Fitting an antibody to ribosomal protein bS6

A protein surface that mixes greasy side chains with charges of both signs poses an awkward chemical problem. A binder has to cover the nonpolar parts without stranding a charge away from water or pressing it against its like. Here that surface is formed by strands and loops of the small ribosomal subunit protein bS6 from Spirochaeta thermophila.

The target: MTSLAISLKMVRQAEKRRKTVRTYELVCVFRSEQELYAQGKQKTVEVLSKHEAQIQKEEDMGERQLAYQIKKQTRGHYYVWVFNAKPEIISKLEHDLKYIPEVLRFLVTRVDTK

The starting antibody Fv: VH: EVQLVQSGAEVKKPGESLKISCKGSGYDFDDYRLGWVRQMPGKGLEWMGIIFLFWGGARYSPSFQGQVTISADKSISTAYLQWSSLKASDTAMYYCARGLGFTSFLGFWGQGTLVTVSS VL: DIVMTQSPDSLAVSLGERATINCKSSQSYLSSSSSKNNLAWYQQKPGQPPKLLIYWTDERASGVPDRFSGSGSGTDFTLTISSLQAEDVAVYYCQQGYGNTATFGQGTKVEIK

Residues are numbered sequentially along each chain, with antibody residues marked VH or VL. Every structure and effect on binding here is computed, not measured. Each trial modifies the running best, initially the starting design, and is compared with it.

Q: What do VH Tyr32→Asn and VL Ser62→Asp do together?

A: The variant is expected to be a weaker binder and is dropped. VH Tyr32, in CDR-H1, lies against target Thr109 and hydrogen-bonds to the backbone of target Arg110, while VL Ser62, in CDR-L2, touches target Thr113 and Lys114. Asparagine may lack tyrosine's reach, but the variant cannot be placed reliably and neither mutation can be singled out.

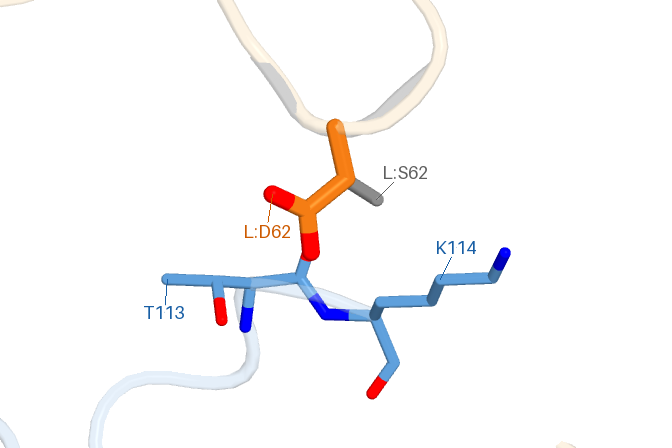
VL Ser62→Asp, overlaid on the earlier pose near target Thr113 and Lys114, with the old side chain gray, the new one orange and target residues blue. Here and below, any dashes link polar atoms that lie close in one sampled model; the text goes by what most predictions agree on, which may be fewer bonds.

Q: How about VH Gly101→Pro with VH Phe108→Leu, both in CDR-H3?

A: This pair is predicted to be deleterious and is set aside. VH Gly101 grazes target Glu25, and VH Phe108 rests on target Asp112. Proline restricts the backbone and leucine offers less surface, so either could matter, though the new pose is uncertain.

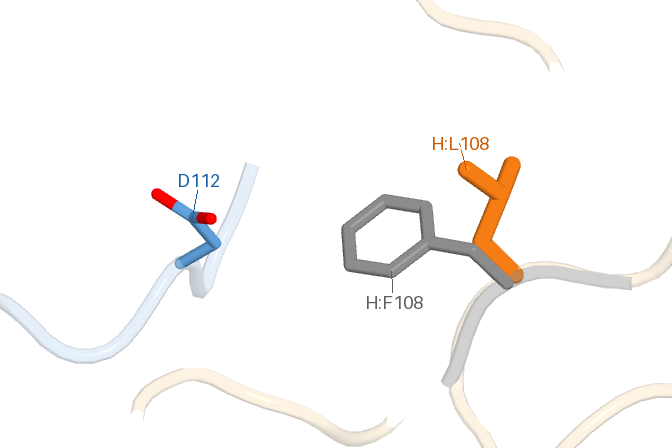
VH Phe108→Leu, overlaid on the earlier pose beside target Asp112.

Q: What follows from VH Phe102→Ile and VL Ser35→Thr?

A: They are predicted to be beneficial and enter the running best. VH Phe102 packs against target Val27, Met61 and Val80, with a backbone hydrogen bond to target Glu25; isoleucine only brushes that glutamate. However, VH Phe54 now reaches target Val27 and VH Trp55 reaches target Met61, so the smaller residue may make room for these CDR-H2 rings. Neither residue at VL 35 makes a lasting contact.

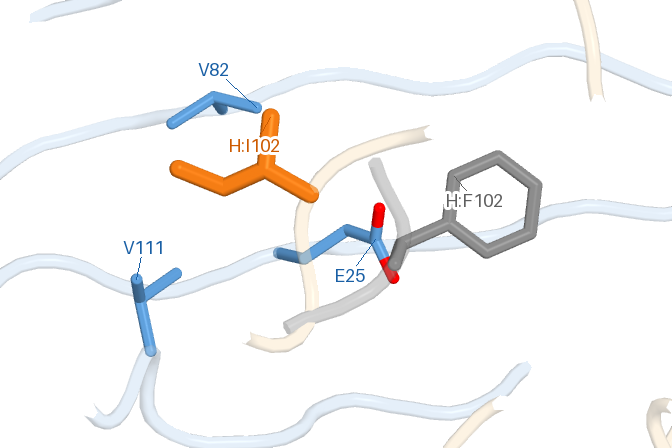
VH Phe102→Ile with target Glu25, Val82 and Val111, the old binder overlaid on the new pose.

Q: What about VH Gly101→Ala alone?

A: It is predicted to be damaging, so glycine stays. VH Gly101 lightly touches target Glu25 and Val111, and the alanine variant has no dependable pose. Together with the proline trial, this suggests the loop needs glycine's flexibility or small size.

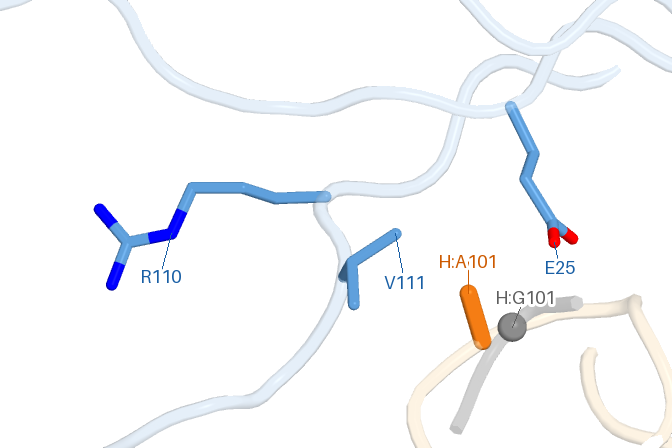
VH Gly101→Ala near target Glu25, Arg110 and Val111.

Q: How do VH Thr103→His and VL Asn38→Glu fare?

A: The result is expected to be a much weaker binder and is discarded. VH Thr103 skims target Glu25 and Glu59, and VL Asn38, in CDR-L1, hydrogen-bonds to target Glu59. Replacing that amide with an acid plausibly causes repulsion, although the pose is unresolved and histidine may contribute.

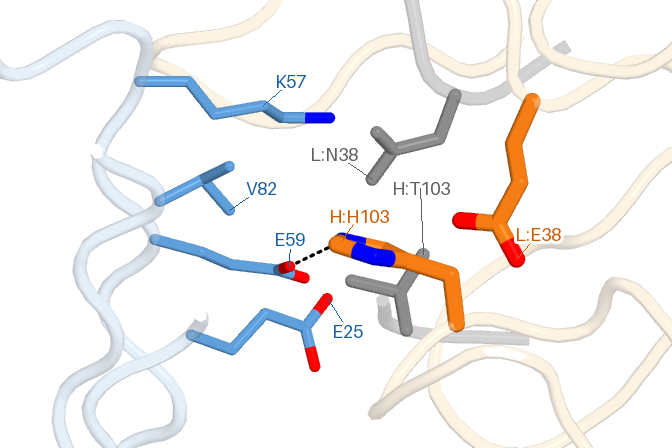
VH Thr103→His and VL Asn38→Glu among target Glu25, Lys57, Glu59 and Val82.

Q: What happens with VH Trp55→Leu and VH Phe108→Leu?

A: The combination is predicted to be strongly deleterious, and both rings stay. VH Trp55 covers target Met61, Arg64 and Tyr78, while VH Phe108 lies on target Asp112 and Lys114. Leucine may be a poor substitute for their broad, flat faces, but no trustworthy pose emerges to confirm it.

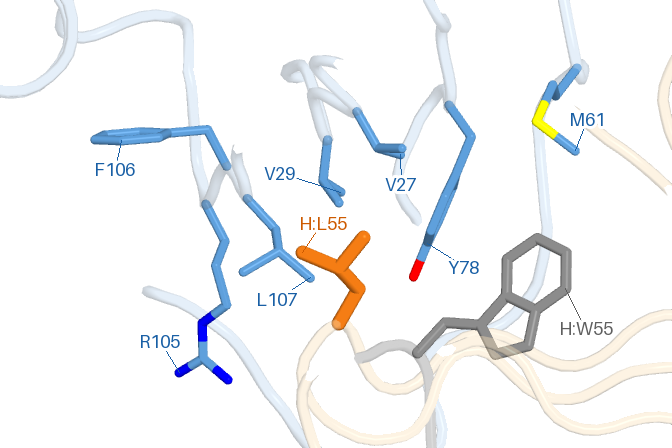
VH Trp55→Leu with target Val27, Val29, Met61, Tyr78, Arg105, Phe106 and Leu107.

Q: And VH Asp31→Tyr with VL Trp56→Glu?

A: These are predicted to be damaging and are left behind. VH Asp31 sits against target Leu107 and Thr109, and VL Trp56 against target Lys57. Glutamate could in principle pair with the lysine, but it gives up a ring that can shelter the lysine's hydrocarbon stem. With the pose in doubt, the cause stays open.

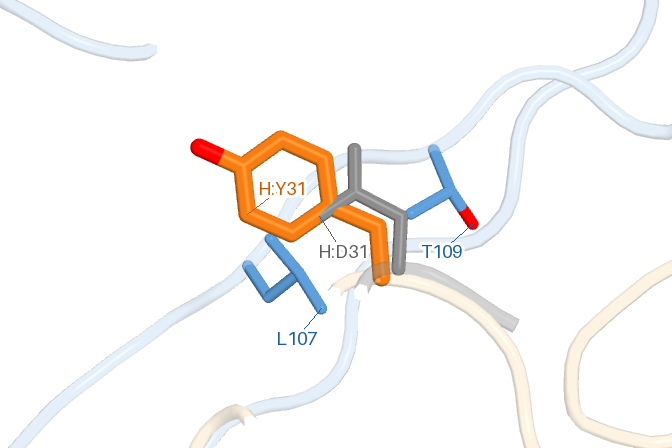
VH Asp31→Tyr beside target Leu107 and Thr109.

Q: What does VL Gly99→Arg do in CDR-L3?

A: This single mutation is predicted to be advantageous and joins the running best. Glycine offers a backbone hydrogen bond to target Glu59, whereas arginine packs against target Met61. Its long stem probably supplies useful surface, and its charge may suit this acidic strand, though no salt bridge appears.

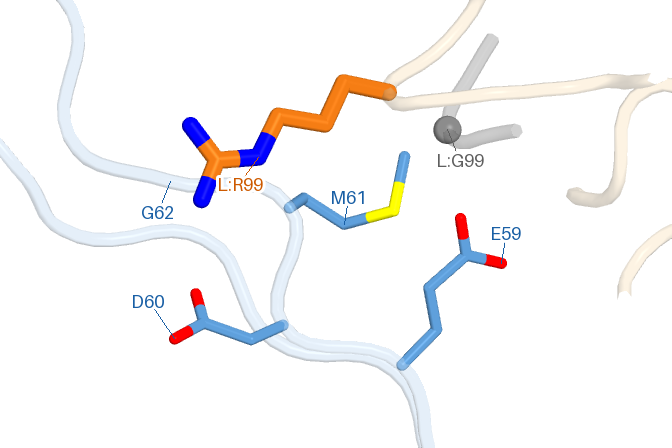
VL Gly99→Arg alongside target Glu59, Asp60, Met61 and Gly62.

Q: And VL Arg99→His at the same position?

A: The histidine version is expected to be a weaker binder, so arginine remains. Histidine trades the packing on target Met61 for a hydrogen bond to the backbone of target Asp60, and VL Ser31 gains one to the backbone of target Glu58. Meanwhile VL Asn38 lets go of target Glu59, and VL Asn100 of target Met61. The new bonds apparently do not cover those losses.

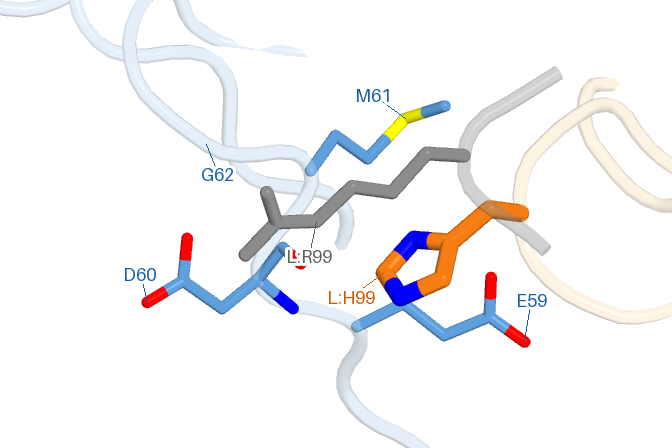
VL Arg99→His alongside target Glu59, Asp60, Met61 and Gly62.

Q: What comes of VH Phe54→Ile with VL Ser62→Gly?

A: The pair is predicted to be deleterious and is not kept. VH Phe54 spans target Val27, Val29, Arg105, Phe106 and Leu107 and makes a backbone hydrogen bond to the arginine; isoleucine retains only the leucine contact. VL Gly62 swaps serine's contact with target Lys114 for a backbone bond to target Thr113, and the salt bridge from VL Glu59 to target Lys57 disappears. Lost aromatic coverage is a likely, though unisolated, cause.

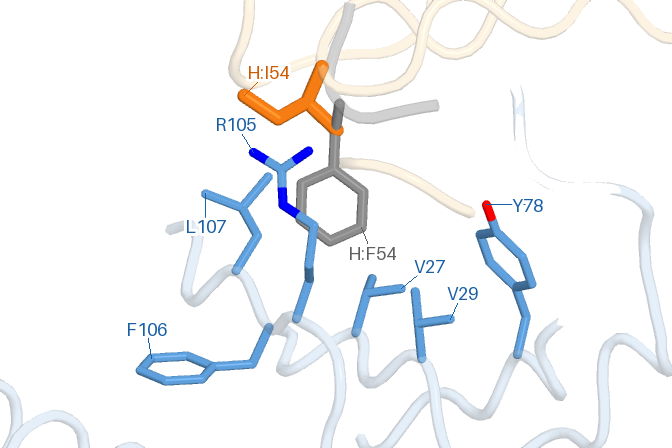
VH Phe54→Ile with target Val27, Val29, Tyr78, Arg105, Phe106 and Leu107.

Q: What is the effect of VH Asp31→Arg and VL Tyr98→Arg?

A: It is predicted to be neutral, and the running best stands. VH Arg31 exchanges aspartate's contact with target Thr109 for packing on target Leu107 and a hydrogen bond to the backbone of target Val108. VL Arg98, like tyrosine, scarcely reaches target Glu59, so opposite charges alone seem to buy little. VH Arg59 also meets target Arg64.

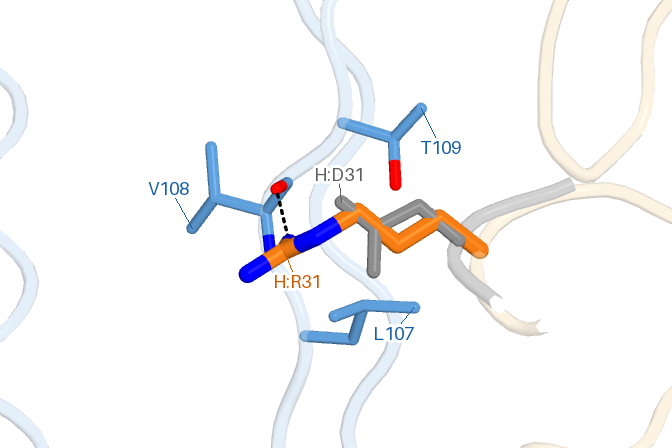
VH Asp31→Arg near target Leu107, Val108 and Thr109.

Q: What if VH Asp31→Arg comes with VH Ile102→Val?

A: The pair is predicted to be tolerated, without a gain, and is not adopted. VH Arg31 repeats its contacts. VH Ile102 by now packs on target Glu25, Val27 and Thr109, with a backbone bond to the glutamate. Valine keeps most of this, touching target Val80 instead of Thr109, so either branched side chain seems to fit.

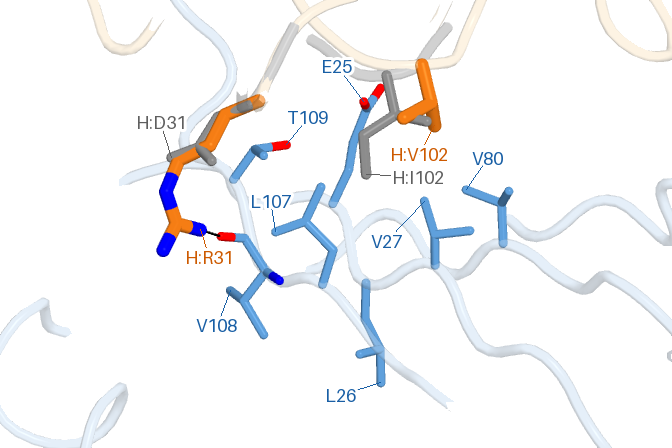
VH Ile102→Val and VH Asp31→Arg with target Glu25, Leu26, Val27, Val80, Leu107, Val108 and Thr109.

Q: How do VH Trp55→Phe and VH Gly57→Asp play out in CDR-H2?

A: The variant is expected to be a stronger binder and becomes the running best. VH Trp55 at this stage packs only on target Tyr78; in a shifted pose, phenylalanine also covers target Val27, Val29, Arg105 and Leu107, partly taking over from VH Phe54. VH Asp57 forms a salt bridge with target Arg64 and leans on target Tyr78, where glycine had no steady contact. VH Arg33 gains a salt bridge to target Glu25. A compact ring and complementary charges may both help.

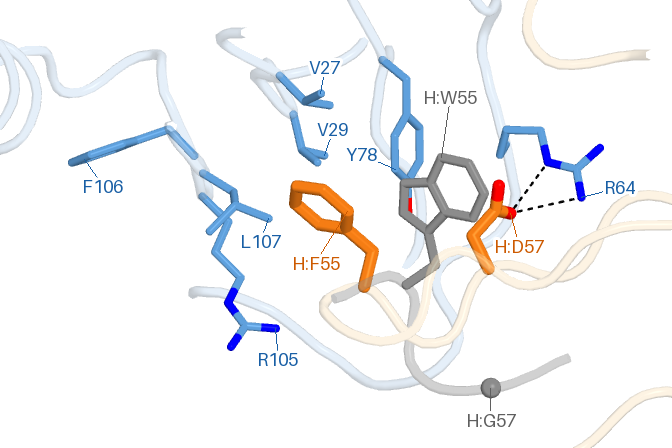
VH Trp55→Phe and VH Gly57→Asp with target Val27, Val29, Arg64, Tyr78, Arg105, Phe106 and Leu107.

Q: What do VH Thr103→Phe and VL Glu59→Asn bring?

A: They are predicted to be beneficial and are carried forward. VH Phe103 keeps threonine's backbone bond to target Glu25 and adds packing on target Lys57 and Val82. VH Leu100 and VL Tyr55 gain contact with target Val111, while VH Phe108 loses target Thr113. VL position 59 has no steady contact before or after, so the ring is the likelier contributor. Bulk alone probably does not explain the earlier histidine result.

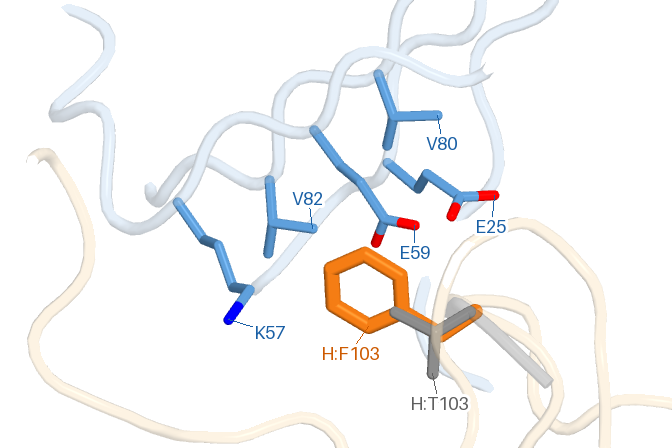
VH Thr103→Phe among target Glu25, Lys57, Glu59, Val80 and Val82.

That variant is the best overall, with a confidently modelled interface, and is expected to be a much stronger binder than the start. It carries VH Trp55→Phe, Gly57→Asp, Phe102→Ile and Thr103→Phe, plus VL Ser35→Thr, Glu59→Asn and Gly99→Arg.

Its sequence: VH: EVQLVQSGAEVKKPGESLKISCKGSGYDFDDYRLGWVRQMPGKGLEWMGIIFLFFGDARYSPSFQGQVTISADKSISTAYLQWSSLKASDTAMYYCARGLGIFSFLGFWGQGTLVTVSS VL: DIVMTQSPDSLAVSLGERATINCKSSQSYLSSSSTKNNLAWYQQKPGQPPKLLIYWTDNRASGVPDRFSGSGSGTDFTLTISSLQAEDVAVYYCQQGYRNTATFGQGTKVEIK

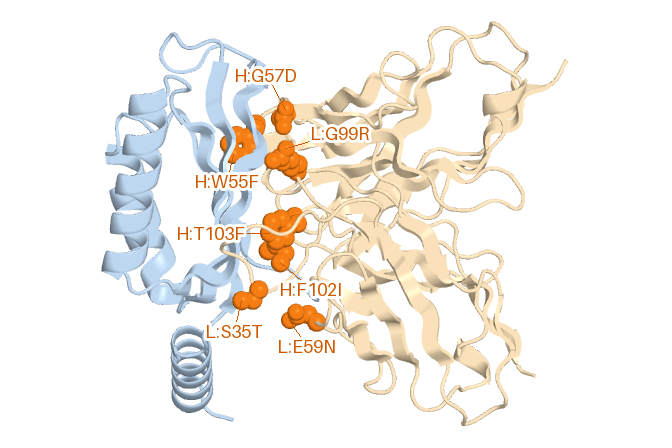
The whole final complex, with the target pale blue, the binder pale orange and side chains that differ from the start as orange spheres.

Against this target, the predictions favor aromatic rings over exposed strands: VH Phe54 and Phe55 on the patch around target Val27, Val29 and Leu107, and VH Phe103 and VL Trp56 on target Lys57 and Val82. In CDR-H3 they favor glycine at VH 101, a branched aliphatic residue at VH 102, and VH Leu100 and Phe108 against the target's tail. The modelled salt bridges join VH Arg33, Asp57 and Arg98 to target Glu25, Arg64 and Asp112, respectively. Along target Glu59 to Met61, VL Asn38 and Arg99 are preferred.

The predictions argue against alanine at VH 101 and histidine at VL 99. More tentatively, since these mutations came in pairs, they disfavor an acid facing target Glu59 and nonaromatic replacements at VH 32, 54, 55 and 108 or VL 56.